# Mutations in a nanobody against a Rhizomicrobium tetratricopeptide repeat protein

The surface covered by this nanobody is a largely helical patch of a tetratricopeptide repeat-containing protein from Rhizomicrobium, where nonpolar side chains lie among polar and basic ones. All structures and outcomes described here are computed, and none is measured.

Target: MKRMMAALSLSCLALAPLAHAADAKLSDCVSMQKQVSTALENAVSNPNAESARQEAQNGRSFCTSRLYDKGVAHYAKALELLNKS

Starting binder: QVQLQESGGGLVQAGGSLRLSCAASGSDSKIERMGWYRQAPGKEREQVAGIVIDDLIFYADSVKGRFTISRDNDTVYLQMNSLKPEDTAVYYCAASLDLSGDDWDDLDYWGQGTQVTVSS

Co-folded model of the target and the binder:
């Protein structure tokens, strides 16, 4: 039981701990945008690439509106789509 | 030590345009963020626009659609269109070499400012 949850946590752990911070900051938005941009460059044939781009656009919109928590959450969804299909 | 020099301010009629420039010098380090701020008499200083090196761009609601920030290396520009008398203020350029401050009011380096006056 805990091993299955730990495995899912590992899938998200590469990205998720900072993404769920209650007080995300501008620096979190910049870091997440860099991660998502790199992942999209490496995901040309990924079937979820278009959905991930949409989530990244939402992340950018929230971050530039200073809604950092929401922006980071959308960037995290973009990375999840690229990693999990 | 970063020094910031603004230019391009002046007097313009309402509806007109101005382009501000801010050149940064004196740093070998990469400037991570730059921005434009303004302060009108009797008001608190407010952010007008900001840009992070990866093109995250921020605007005050009062200038969206009228002002455009852009950056070329260590020079930042502010194109101001459809100017209104309420845009009258001293405009400051500011910059930081990193993102350690999450508040746009915490920028490390500030210019001396350039006056923009919009007559009605």
């Amino acid at each position: 039981m805990k091993r299955m949850m730990a495995a899912l946590s590992l899938s998200c752990l590469a990205l998720a701990p900072l993404a769920h911070a209650a007080d995300a900051k501008l620096s979190d938005c910049v870091s997440m945008q860099k991660q998502v941009s790199t992942a999209l460059e490496n995901a040309v044939s990924n079937p979820n690439a278009e959905s991930a781009r949409q989530e990244a656009q939402n992340g950018r919109s929230f971050c530039t509106s200073r809604l950092y928590d929401k922006g980071v959450a959308h960037y995290a969804k973009a990375l999840e789509l690229l990693n999990k299909s | 030590q970063v020094q910031l020099q603004e230019s391009g301010g002046g007097l313009v009629q309402a509806g007109g345009s101005l382009r501000l420039s801010c050149a940064a010098s004196g740093s070998d380090s990469k400037i991570e963020r730059m921005g434009w701020y303004r302060q009108a008499p009797g008001k608190e200083r407010e952010q007008v626009a900001g840009i992070v090196i990866d093109d995250l761009i921020f605007y005050a609601d009062s200038v969206k659609g009228r002002f455009t920030i852009s950056r070329d290396n260590d020079t930042v520009y502010l194109q101001m269109n459809s100017l209104k008398p309420e845009d009258t203020a001293v405009y400051y350029c500011a910059a930081s070499l990193d993102l350690s401050g999450d508040d746009w009011d915490d920028l490390d380096y500030w210019g001396q400012g350039t006056q923009v006056t919009v007559s009605s």

Numbering is sequential along each chain and follows no antibody scheme. Initially, the binder's CDR2 lies across target Leu26, Val30, Arg60 and Thr64, its CDR3 meets Lys25 to Val30, and its framework Gln47 hydrogen-bonds to Arg66. Each trial modifies the best design so far and is compared with it. Mutations always refer to the binder.

## Trial 1: Y59E and D102H

The predicted verdict on Y59E with D102H is reduced binding. Beforehand, Tyr59 in CDR2 grazes target Arg66, and Asp102 in CDR3 rests against target Lys25. Histidine removes a negative charge near that lysine, but the variant has no reliable pose to show whether this matters. The starting design stays.

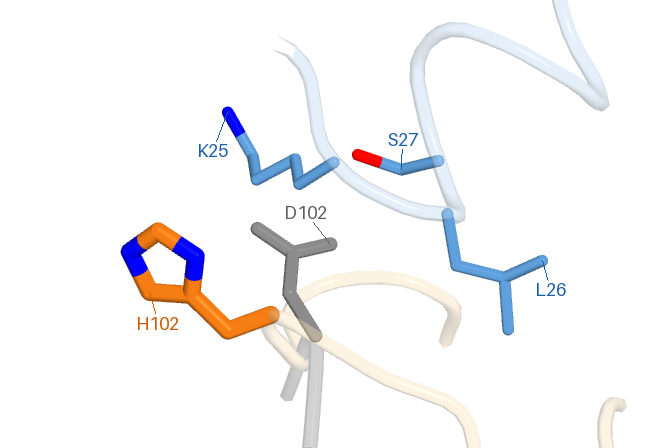
D102H near target Lys25, Leu26 and Ser27, with the old side chain gray, the new one orange and target residues blue. Throughout, dashed lines are the polar contacts of just the one model drawn; some don't hold up in repeat predictions, and the text doesn't count them.

## Trial 2: I57L, F58R and D102N

Together, I57L, F58R and D102N improve predicted affinity. Position 57 only brushes target Thr64 either way. Arg58 gives up phenylalanine's contact with Leu26 and hydrogen-bonds to the Thr64 backbone, despite the like charge of Arg66 nearby. Asn102 stays against Lys25.

Binder residues 101 and 102 form backbone hydrogen bonds with Ser27 and Leu26, respectively. Binder Asp103 gains a salt bridge to Arg66 and Ile53 meets Val30, while Val52 leaves Leu26. These gains may outweigh the repulsion, and all three mutations are carried forward.

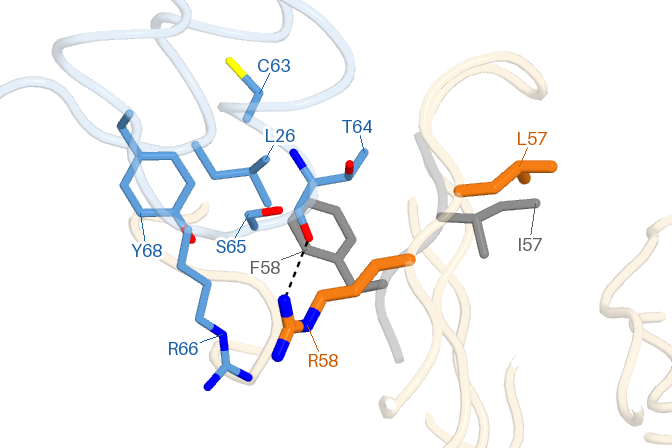
F58R and I57L near target Leu26, Thr64 and Arg66.

## Trial 3: D55Y and R58F

With D55Y and R58F, the modelled grip on the target loosens greatly. Asp55 in CDR2 has only marginal contact with target Gln33 and Arg60, while removing Arg58 sacrifices the side chain that bonds to Thr64. No dependable pose emerges to explain the loss, and the pair is set aside.

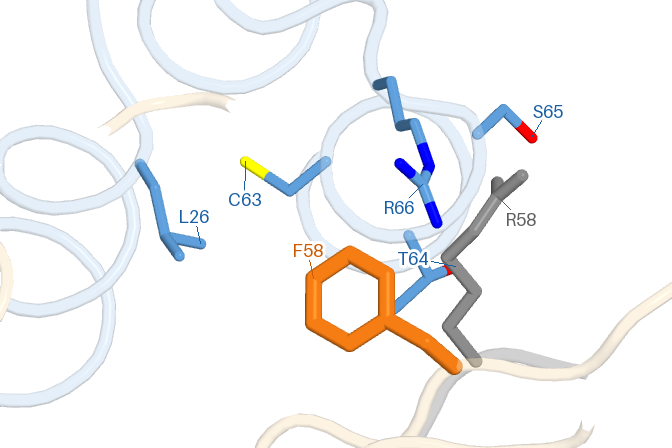
R58F near target Leu26, Thr64 and Arg66.

## Trial 4: D55Y, L56F and R58F

Predicted affinity rises with D55Y, L56F and R58F. Phe56 keeps leucine's contacts with target Val30, Arg60 and Thr64 and also reaches Cys29, Gln33, Cys63 and Tyr75. Tyr55 lies against Gln33 and Arg60, its backbone hydrogen-bonding to the latter, and Phe58 recovers Leu26. The CDR3 backbone bonds and salt bridge disappear.

Only L56F separates this variant from trial 3, so it accounts for the difference between them, probably by filling a recess between helices more completely. All three mutations are retained.

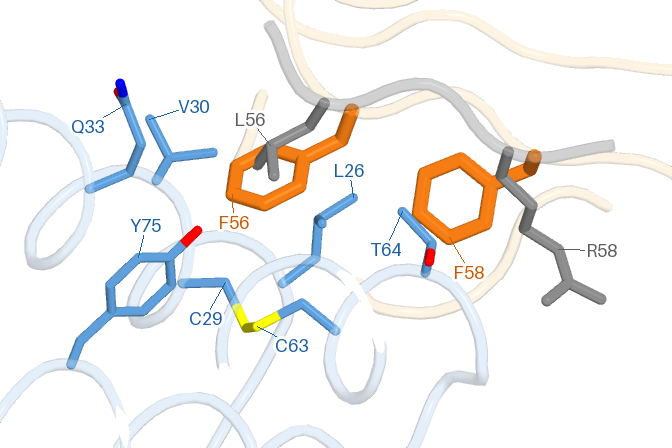
L56F and R58F near target Leu26, Cys29, Val30, Cys63 and Tyr75.

## Trial 5: F56E, L57Y and L99M

With F56E, L57Y and L99M, the binder is expected to bind far less tightly. Leu57 is peripheral and Leu99 in CDR3 touches target Val30, whereas Phe56 is extensively packed. Placing a carboxylate in its largely nonpolar recess is a plausible cause, though no credible pose is available. The trial 4 design stands.

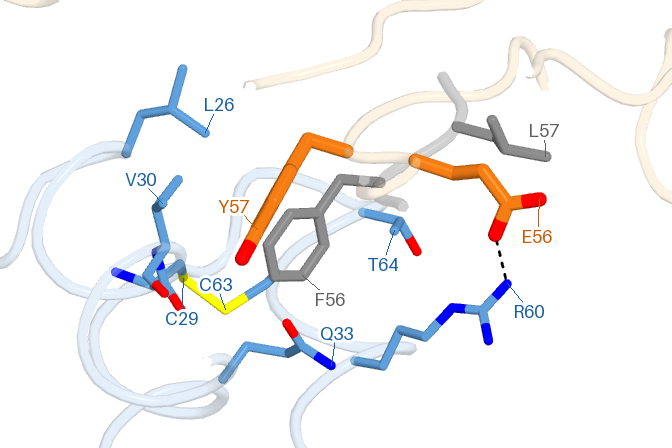
F56E and L57Y near target Cys29, Val30, Arg60 and Cys63.

## Trial 6: Y55N, F58N and N102V

The computed effect of Y55N, F58N and N102V is strongly unfavorable. Small amides replace the rings covering target Gln33 and Arg60 on one side of binder Phe56, and Leu26, Thr64 and Arg66 on the other. Valine replaces the asparagine beside Lys25. Lost packing is a likely explanation, but the pose is unresolved. None is kept.

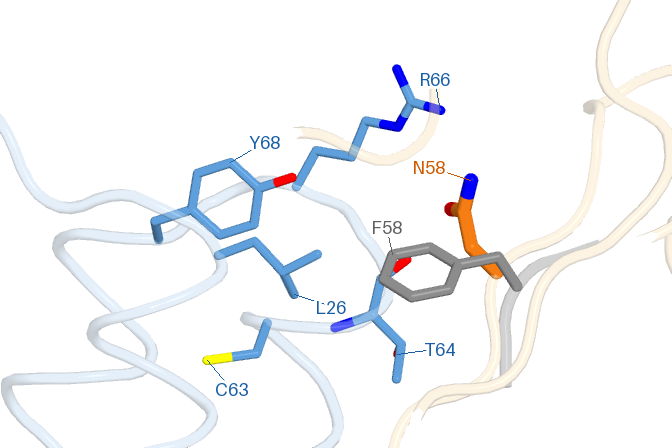
F58N near target Leu26, Thr64 and Arg66.

## Trial 7: F56Y, F58W and N102D

For F56Y, F58W and N102D, the prediction is greatly reduced binding. Tyr56 hydrogen-bonds to target Tyr75 and the Cys29 backbone but loses Gln33. Trp58 keeps only Arg66, and Asp102 merely skims Lys25 and Tyr68. Binder Arg33 and Leu99 move against Leu26, yet the new contacts apparently cannot repay the lost packing. The variant is discarded.

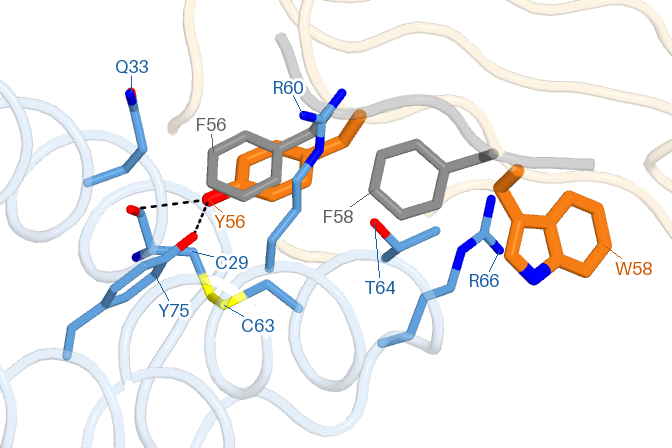
F56Y and F58W near target Cys29, Thr64, Arg66 and Tyr75.

## Trial 8: I53V, F58Y and N102W

The combination of I53V, F58Y and N102W sharply weakens predicted affinity. The shorter Val53 in CDR2 almost loses target Val30. Tyr58, like tryptophan, holds Arg66 without Leu26 or Thr64, and binder Phe56 also leaves Thr64. Trp102 trades Lys25 for Leu26, Arg66 and a hydrogen bond to Tyr68, seemingly too little to offset the looser CDR2. The trial 4 design remains.

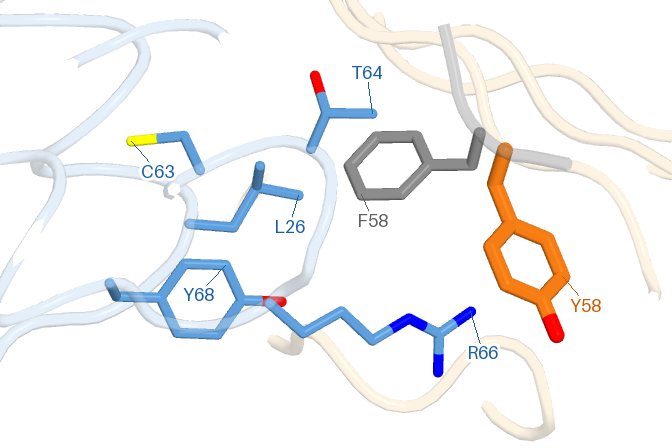
F58Y near target Leu26, Thr64 and Arg66.

## Trial 9: R33T and W104T

R33T and W104T tighten the modelled grip. Binder Arg33 in CDR1 and Trp104 in CDR3 only graze target Leu26 and Arg66, respectively, and neither threonine makes a lasting contact. Elsewhere, binder Glu32 gains a salt bridge to Lys34, Tyr55 hydrogen-bonds to Gln33, and Leu99 settles against Leu26. Removing bulk, along with a positive charge near a basic surface, may let the loops seat better. Both mutations are carried forward.

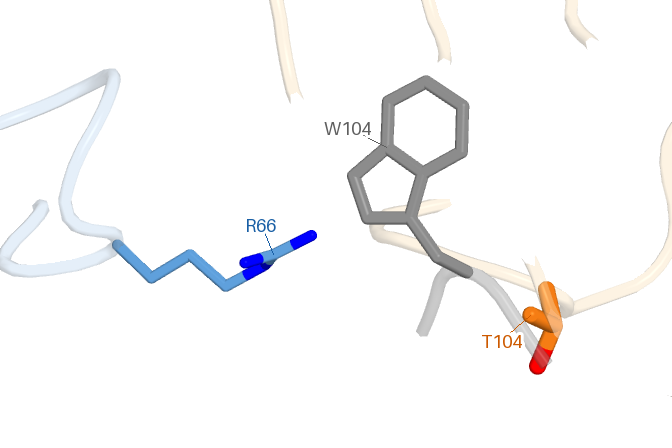
W104T near target Arg66.

## Trial 10: I53L, N102Q and D103Y

Computed affinity falls steeply with I53L, N102Q and D103Y. Leu53 keeps target Val30 and Gln33 and adds Lys34, while Gln102 packs more closely against Lys25. Tyr103 is marginal, as aspartate was. These contacts do not explain the loss, although an acid near Arg66 is gone. The trial 9 design stands.

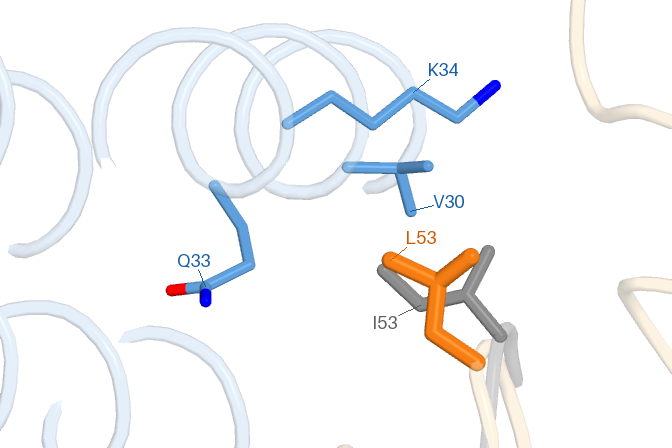
I53L near target Val30, Gln33 and Lys34.

## Trial 11: F58L and D103R

With F58L and D103R, the binder is modelled as binding much less tightly. Leu58 retains target Thr64 but loses Leu26 and Arg66, suggesting that it cannot span the same surface as phenylalanine. Arg103 reverses a charge near Arg66 and finds no stable contact. Either could be responsible, and neither is kept.

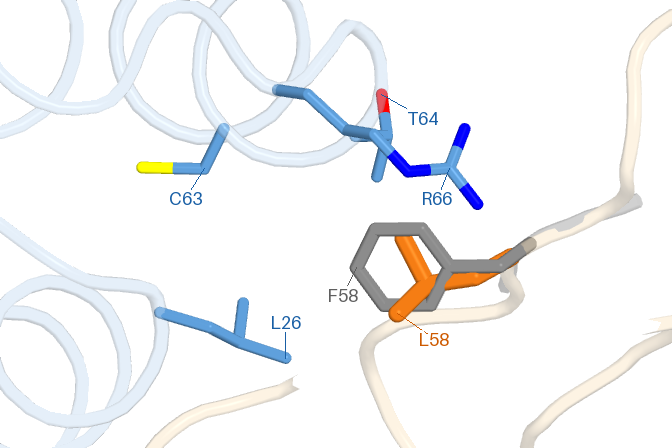
F58L near target Leu26, Thr64 and Arg66.

## Trial 12: Y55G and S100D

The predicted effect of Y55G with S100D is markedly unfavorable. Ser100 in CDR3 has no persistent target contact, whereas glycine removes the ring against Gln33 and Arg60 and makes CDR2 more flexible. Y55G is therefore the likelier cause, though the variant cannot be placed reliably. Both are dropped.

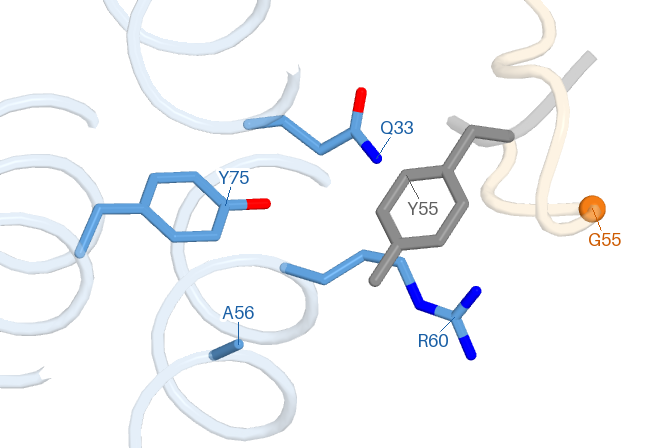
Y55G near target Gln33 and Arg60.

## Trial 13: Y55R, L57E and Y59E

The computed verdict on Y55R, L57E and Y59E is much weaker binding. Arginine replaces a well-packed ring with a positive charge beside target Arg60, and the glutamates replace residues that scarcely reach Thr64 and Arg66. Repulsion is possible, but no trustworthy pose confirms it. The best design so far is unchanged.

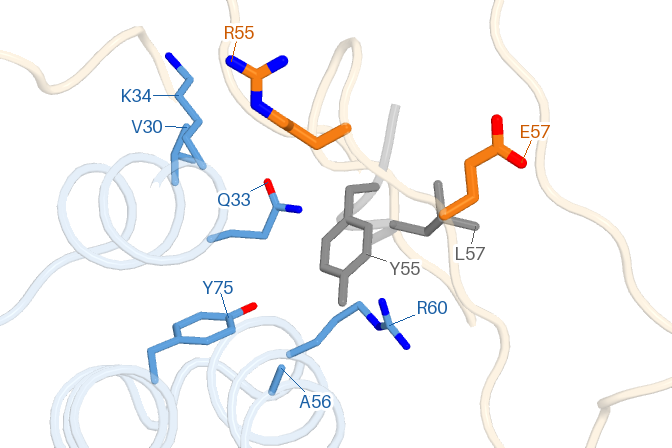
Y55R and L57E near target Gln33, Lys34 and Arg60.

## Trial 14: F58S, Y59F and D103K

F58S, Y59F and D103K severely weaken expected affinity. Serine is probably too small to bridge target Leu26, Thr64 and Arg66, and Lys103 brings positive charge toward Arg66. Y59F only removes a peripheral hydroxyl. Without a settled pose these explanations remain tentative, and the variant is dropped.

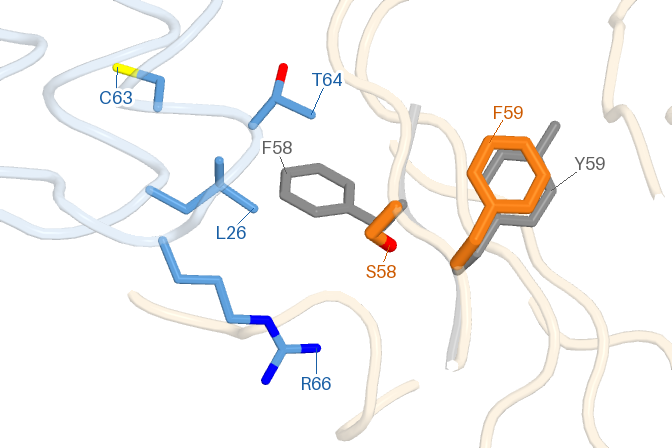
F58S and Y59F near target Leu26, Thr64 and Arg66.

## Trial 15: E32Q, I53Y and D103Y

The predicted grip loosens greatly with E32Q, I53Y and D103Y. Neutral Gln32 loses the salt bridge to target Lys34, and Tyr53 keeps Val30 but not Gln33. Binder Tyr55 loses its Gln33 hydrogen bond and its packing against Arg60. A new contact between Tyr103 and Leu26 apparently does not compensate, so none is retained.

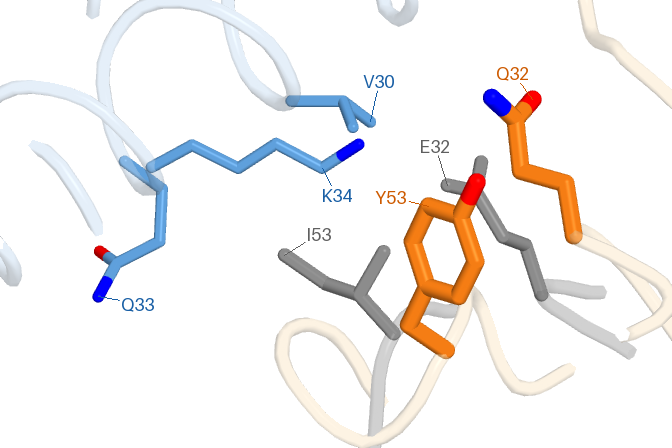
I53Y and E32Q near target Val30, Gln33 and Lys34.

## Trial 16: I53N, L57Y and G101A

Modelled affinity declines with I53N, L57Y and G101A. Asn53 keeps target Val30 and exchanges packing against Gln33 for a hydrogen bond, while positions 57 and 101 remain marginal. The pose shifts and the contacts gained by binder Glu32, Tyr55 and Leu99 in trial 9 disappear, which probably explains the decline. The variant is not kept.

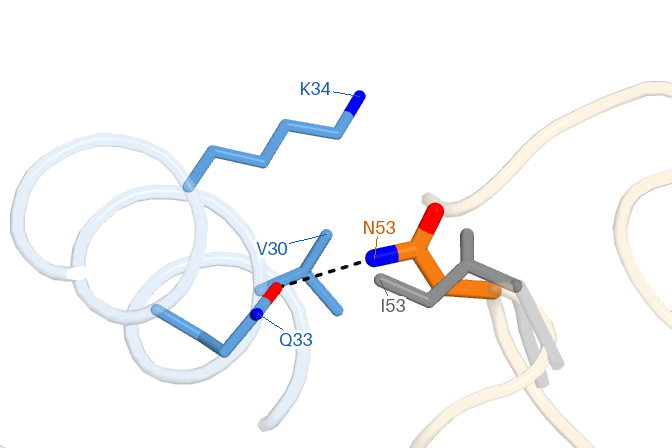
I53N near target Val30, Gln33 and Lys34, with the old binder laid onto the new pose.

## What the target wants from a binder

The best design overall comes from trial 9 and carries R33T, D55Y, L56F, I57L, D102N and W104T. Its predicted binding is far better than that of the starting design, although confidence in its interface is moderate.

Final binder: QVQLQESGGGLVQAGGSLRLSCAASGSDSKIETMGWYRQAPGKEREQVAGIVIDYFLFYADSVKGRFTISRDNDTVYLQMNSLKPEDTAVYYCAASLDLSGNDTDDLDYWGQGTQVTVSS

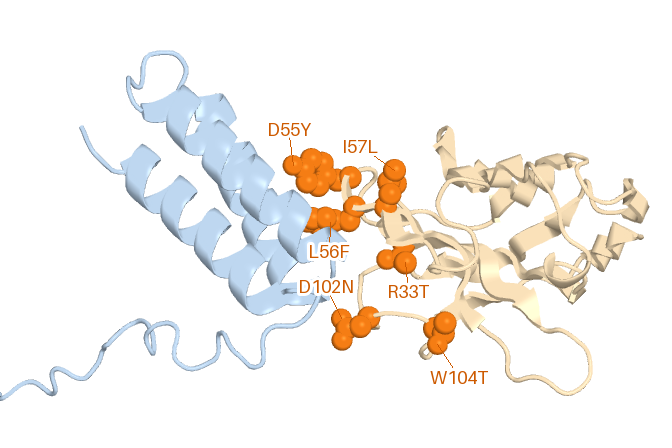
The final complex, with the target pale blue, the binder pale orange and side chains that differ from the start as orange spheres.

The predictions favor an aromatic CDR2. Binder Phe56, the best-supported single choice, fills the recess around target Cys29, Val30, Cys63 and Tyr75. Tyr55 covers Gln33 and Arg60, while Phe58 spans Leu26, Thr64 and Arg66. Arginine also serves at position 58, but only in an earlier design with different contacts.

Around this core, the models favor nonpolar Ile53 against Val30 and Leu99 against Leu26, acidic Glu32 opposite Lys34, and Gln47 hydrogen-bonding to Arg66. Small threonines at binder positions 33 and 104 help as a pair.

The predictions argue against shrinking Tyr55 or making it basic, placing charge or a hydroxyl at position 56, and replacing Phe58 with smaller residues or larger rings. Losing the acids at positions 32 and 103 also accompanies poorer results. Because these mutations come in combinations, each warning is an inference.